The target is a DUF4192 family protein from Micrococcus.

Target sequence: MEALTSLDVPVLPARGPEDLLAYVGHALGRLPEDSLVLLTLRDGRLRAVVRVDLPPEEVDVGAWACAVAEVCRRDAAADATLCLALPGGARAPLTRPGWAETLDDALASAGRPLAAAWTCAQGRARPWWGSGVAEEGPLDPRAAPLSLHLMTRGSVWDRAAVPDPVPRRGPAAARPDDARWRAPEQDTPR

Starting nanobody binder, numbered sequentially along the chain: EVQLVESGGGVVQPGRSLRLSCAASGFTISNGFMHWVRQAPGKGLEWIGNINFLGWIFYNPSLKSLVTISRDDSTNTLYLQMNSLRAEDTAIYYCARSEGPFVSVDRLKSFDSWGKGTLVTVSS

All structures and outcomes here are computed rather than measured, with each effect resting on how a predicted interface scores.

## Step 1: G100R

Q: What happens when G100, in the starting binder's CDR3, becomes arginine?

A: G100R scores above the starting design. Glycine makes no stable contact, whereas arginine forms salt bridges with target D104 and D105, and matching this acidic helix with a positive charge probably explains the gain. This variant becomes the template, the best design so far, on which the next substitution is made.

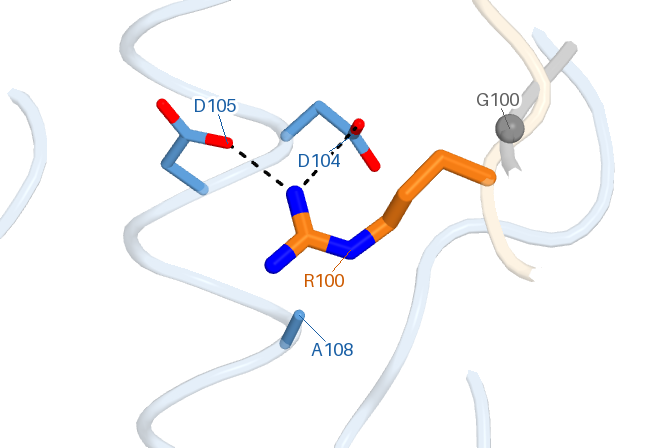
G100R beside target D104, D105 and A108, with the old side chain gray, the new one orange and target residues blue. Here and below, any dashes link polar atoms that lie close in one sampled model; the discussion ignores those that don't recur across predictions.

## Step 2: N52M

Q: How does N52M, in CDR2, compare with the template?

A: It scores far below. N52 hydrogen-bonds to the backbone of target A115, while the methionine variant cannot be placed reliably on the target. Methionine has no amide to make that bond, which may anchor the loop. N52 stays.

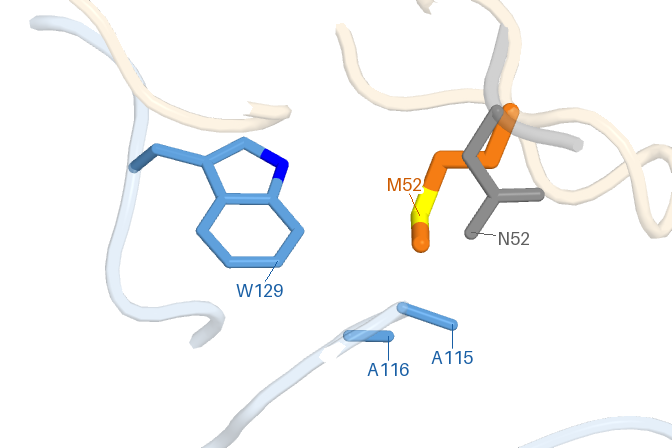
N52M laid onto the template's pose, near target A115, A116 and W129.

## Step 3: F58T

Q: What does threonine do in place of the CDR2 aromatic F58?

A: F58T reduces predicted binding and is dropped. The phenyl ring lies against target A116, W118, P127 and W129, but threonine reaches only W129, and binder W56 also loses A116 and W118. New contacts elsewhere, including a hydrogen bond from binder D106 to target S131, apparently cannot make up for uncovering this hydrophobic patch.

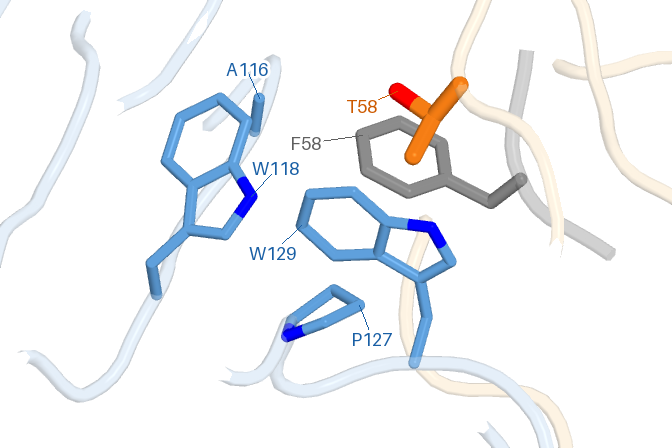
F58T with target A116, W118, P127 and W129.

## Step 4: N52I

Q: How does a branched side chain fare at position 52, as N52I?

A: It is predicted to be strongly deleterious, and no trustworthy pose emerges. Like methionine, isoleucine cannot reproduce the side-chain hydrogen bond to target A115, suggesting that hydrophobic bulk of either shape is a poor exchange for it. The template keeps N52.

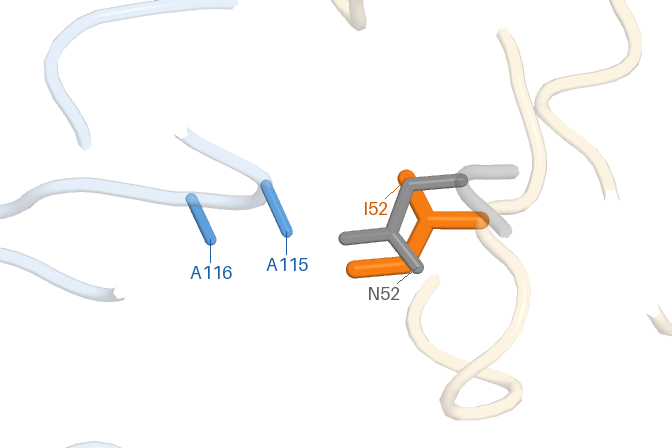
N52I next to target A115 and A116.

## Step 5: F53N

Q: What follows from F53N, at the neighbouring CDR2 position?

A: Predicted affinity is much lower, so F53 remains. Its ring rests on target A80, L114 and A115, whereas with asparagine the binder's placement becomes uncertain. A small polar amide is probably ill suited to this nonpolar surface.

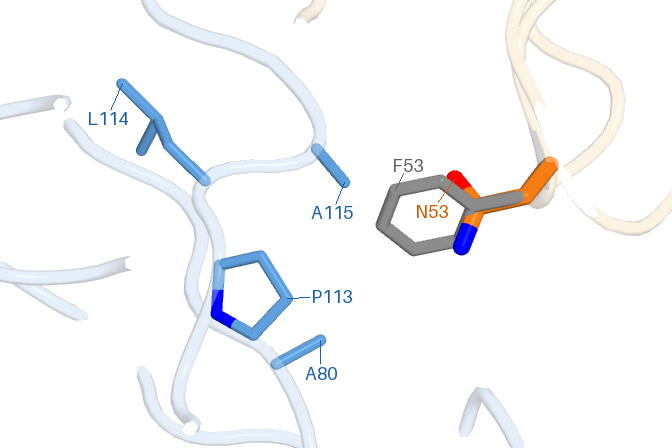
F53N overlaid on the template's pose, with target A80, P113, L114 and A115.

## Step 6: F102Q

Q: What is the effect of F102Q in CDR3?

A: Predicted binding is essentially unchanged, and the template stands. F102 touches target R96, A100, E101, D104 and W128. Glutamine instead meets E101 and W129 and hydrogen-bonds to D104 and D105, so polar bonding seems roughly to balance the lost ring contacts.

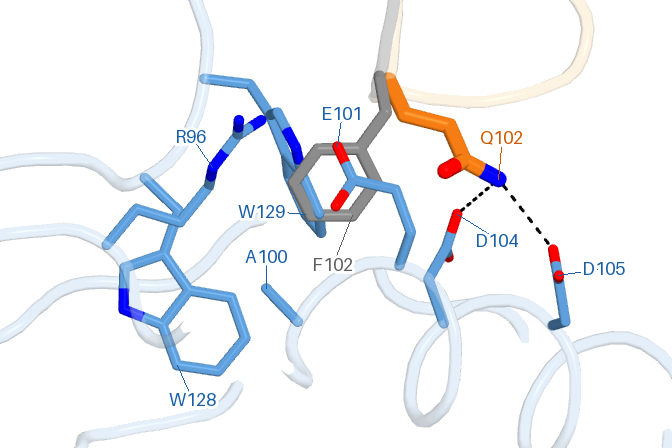
F102Q among target R96, A100, E101, D104, D105, W128 and W129.

## Step 7: F33M

Q: How does the binder respond to F33M in CDR1?

A: The variant scores far below the template and is discarded. Both side chains only graze target L114 and A115, so their direct contacts do not explain the drop. The binder shifts, however, and its L54 loses target L41 while its P101 loses target D104. The rigid ring may support the surrounding loops.

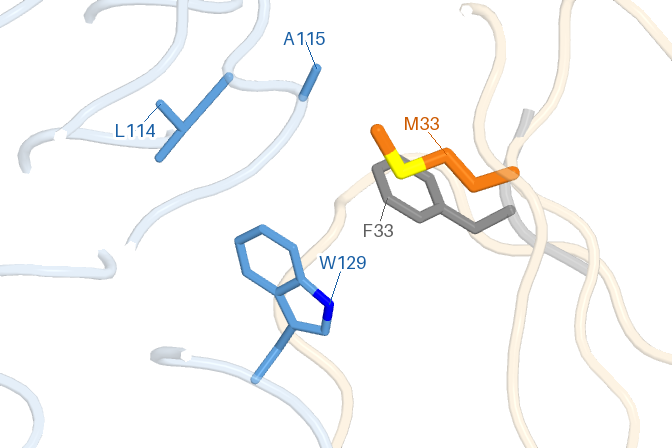
F33M near target L114, A115 and W129.

## Step 8: F53L

Q: What happens with F53L, which exchanges a ring for an aliphatic side chain?

A: Predicted binding is reduced. Leucine keeps target A115 but gives up A80 and L114, and the pose moves. Together with F53N, this suggests that the site needs size as well as hydrophobicity. F53 is retained.

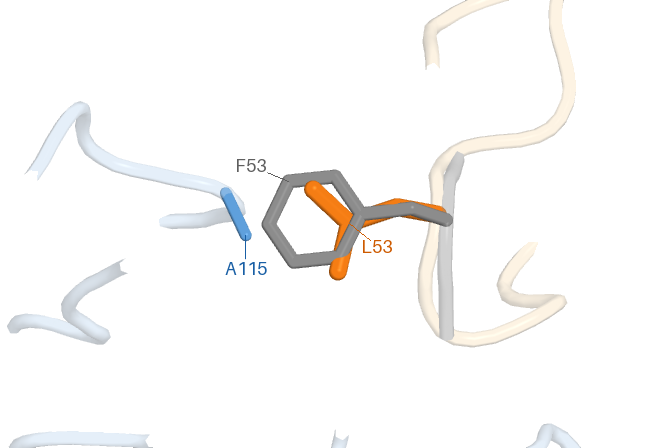
F53L by target A115, with the template laid onto the new pose.

## Step 9: F102G

Q: What comes of removing the side chain altogether with F102G?

A: Predicted binding is improved, making G100R+F102G the template. Phenylalanine's contacts around the target's acidic helix and W128 vanish, and glycine merely brushes target W129. The contacts do not account for the gain, though less bulk or a more flexible backbone may let CDR3 settle better.

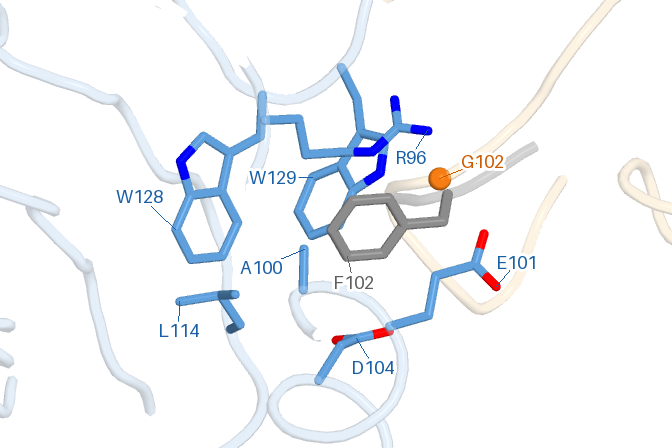
F102G with target R96, A100, E101, D104, L114, W128 and W129.

## Step 10: P101R

Q: How does P101R, another arginine in CDR3, fare?

A: Predicted affinity is far lower, and the substitution is set aside. Arginine preserves proline's contacts with target D104 and W129, reaches target E101 and forms a salt bridge with D104, yet the binder changes position. A long side chain may not fit here without disturbing the wider interface.

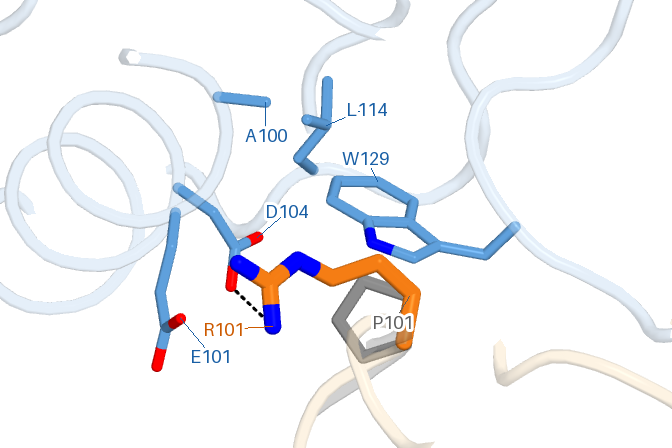
P101R amid target A100, E101, D104, L114 and W129.

## Step 11: G102Y

Q: What does G102Y do by returning a ring to position 102?

A: It scores below the template, which keeps G102. Where glycine only skims target W129, tyrosine contacts R96, E101, D104 and W128 and hydrogen-bonds to D104. The pose shifts, and binder W47 trades target G130 and S131 for W129. As with phenylalanine and glutamine, added bulk seems to cost more than its contacts return.

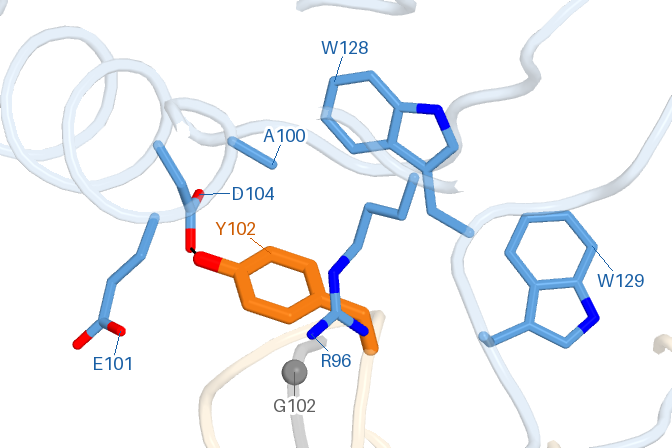
G102Y beside target R96, A100, E101, D104, W128 and W129.

## Step 12: P101A

Q: What is the outcome when the CDR3 proline is replaced through P101A?

A: It is predicted to be beneficial, and the template becomes G100R+P101A+F102G. Proline simply leans on target D104 and W129, while alanine keeps W129 and makes a backbone hydrogen bond to D104. Alanine has the backbone NH that proline lacks, without arginine's bulk, which plausibly explains the gain. Binder L54 also picks up target L41 and L82.

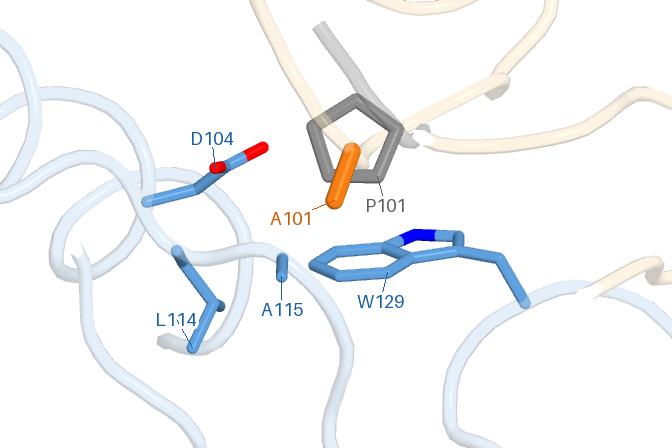
P101A with target D104, L114, A115 and W129.

## Step 13: F33Y

Q: What does adding a hydroxyl through F33Y do?

A: Predicted binding is sharply reduced, so F33 stays. Tyrosine exchanges packing against target A115 for a hydrogen bond to the backbone of L114. The binder moves, and its Y59 loses a backbone bond to target S131. Alongside F33M, this points to a close requirement for phenylalanine's shape.

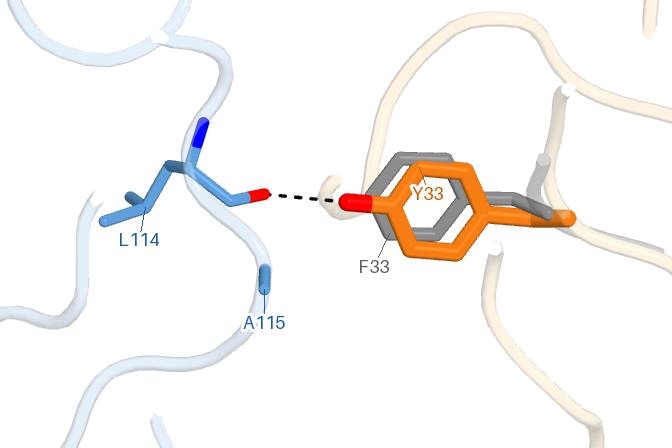
F33Y next to target L114 and A115.

## Step 14: Y59A

Q: How does Y59A, in CDR2, compare with the template?

A: It is predicted to be neutral and is not adopted. Position 59 bonds to target S131 backbone to backbone, and alanine preserves that link, which is probably why the ring is dispensable.

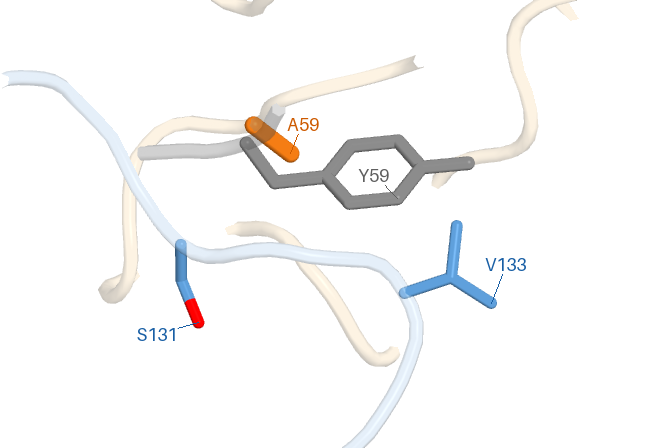
Y59A near target S131 and V133.

## Step 15: L54Y

Q: What results from enlarging a CDR2 side chain with L54Y?

A: Predicted affinity is lower, and L54 is kept. Leucine sits against target L41, L82 and A115. Tyrosine loses L82, extends to D43, G44 and A80, and hydrogen-bonds to D79 and the G44 backbone. The pose changes and binder W56 leaves target A116 and W118, so lost hydrophobic packing may outweigh the new bonds.

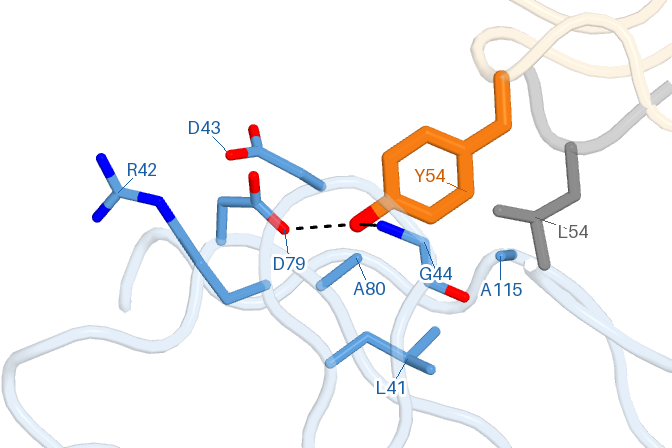
L54Y among target L41, R42, D43, G44, D79, A80 and A115.

## Step 16: I57L

Q: What is the effect of swapping isomers in CDR2 with I57L?

A: The variant scores about level with the template, which retains I57. Either side chain touches target V133, suggesting that this hydrophobic contact is insensitive to where the chain branches.

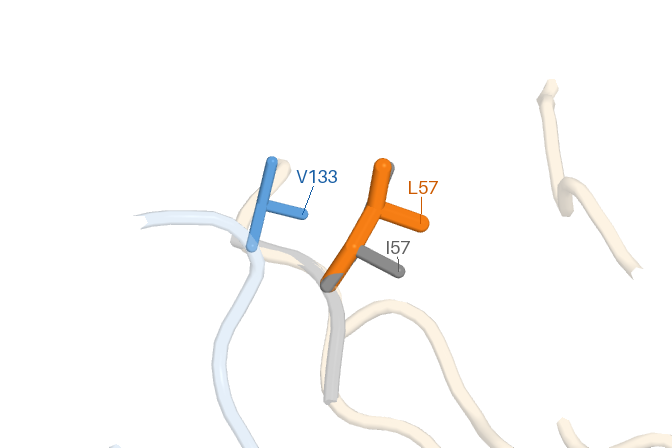
I57L beside target V133.

## Step 17: R107D

Q: What happens when R107D reverses a charge in CDR3?

A: The substitution is predicted to be highly deleterious. R107 forms salt bridges with target E101 and D105, whereas aspartate holds no lasting contact and the binder shifts. Lost attraction, perhaps with repulsion from the acidic helix, is the likely cause. R107 remains.

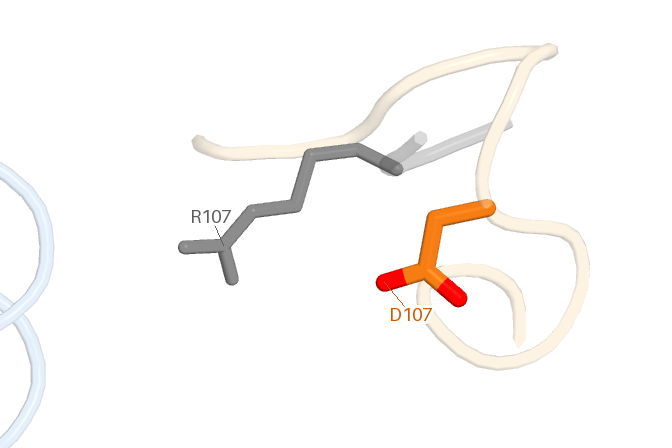
R107D with the template laid onto the new pose and no target residue near enough to draw.

## Step 18: V103I

Q: How does the extra carbon of V103I, in CDR3, affect the design?

A: Predicted binding is about the same, and V103 stays. Valine and isoleucine both rest against target W129, and the larger side chain finds no new partner.

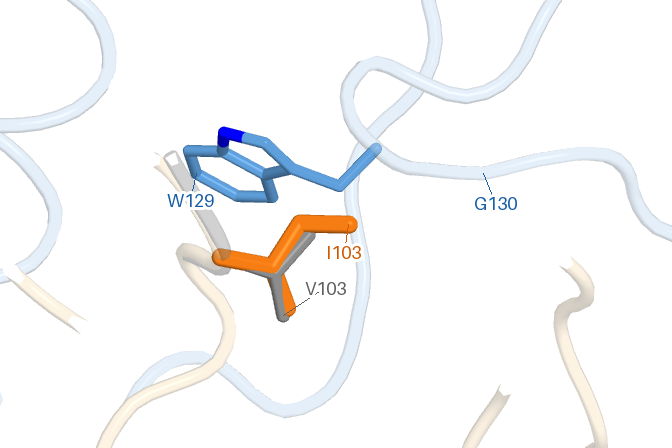
V103I with target W129 and G130.

## What this target wants

The best design is G100R+P101A+F102G, which scores far above the start and has a confidently predicted interface.

Final sequence: EVQLVESGGGVVQPGRSLRLSCAASGFTISNGFMHWVRQAPGKGLEWIGNINFLGWIFYNPSLKSLVTISRDDSTNTLYLQMNSLRAEDTAIYYCARSERAGVSVDRLKSFDSWGKGTLVTVSS

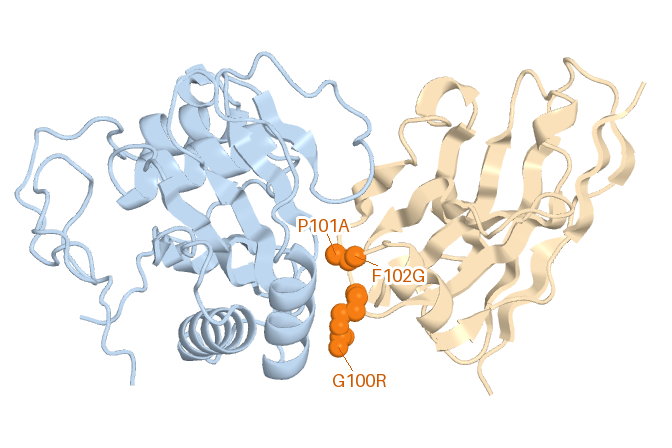
The final complex, with the target pale blue, the binder pale orange and the side chains changed by G100R+P101A+F102G as orange spheres.

The predictions favor a CDR3 that presents positive charge to the target's acidic helix, with binder R100 pairing with target D105 and binder R107 with target E101 and D105. Between these arginines they favor small residues, A101 and G102, whose backbones both hydrogen-bond to target D104 in the final model.

On the target's nonpolar surface, they favor hydrophobic CDR2 side chains: binder F53 on target A80 and A115, binder L54 on target L41 and L82, and binder W56 and F58 over target A116 and W118. Beside target A115, the binder does best with phenylalanine at 33 and a hydrogen-bonding asparagine at 52. Binder positions 57, 59 and 103 tolerate the substitutions tried.

The predictions disfavor negative charge at binder position 107, hydrophobic replacements at 52, smaller side chains at 53 or 58, altering F33, and added bulk at 54, 101 or 102. An extra hydrogen bond or salt bridge is no assurance of better predicted binding, particularly when it comes with a shift of the whole binder.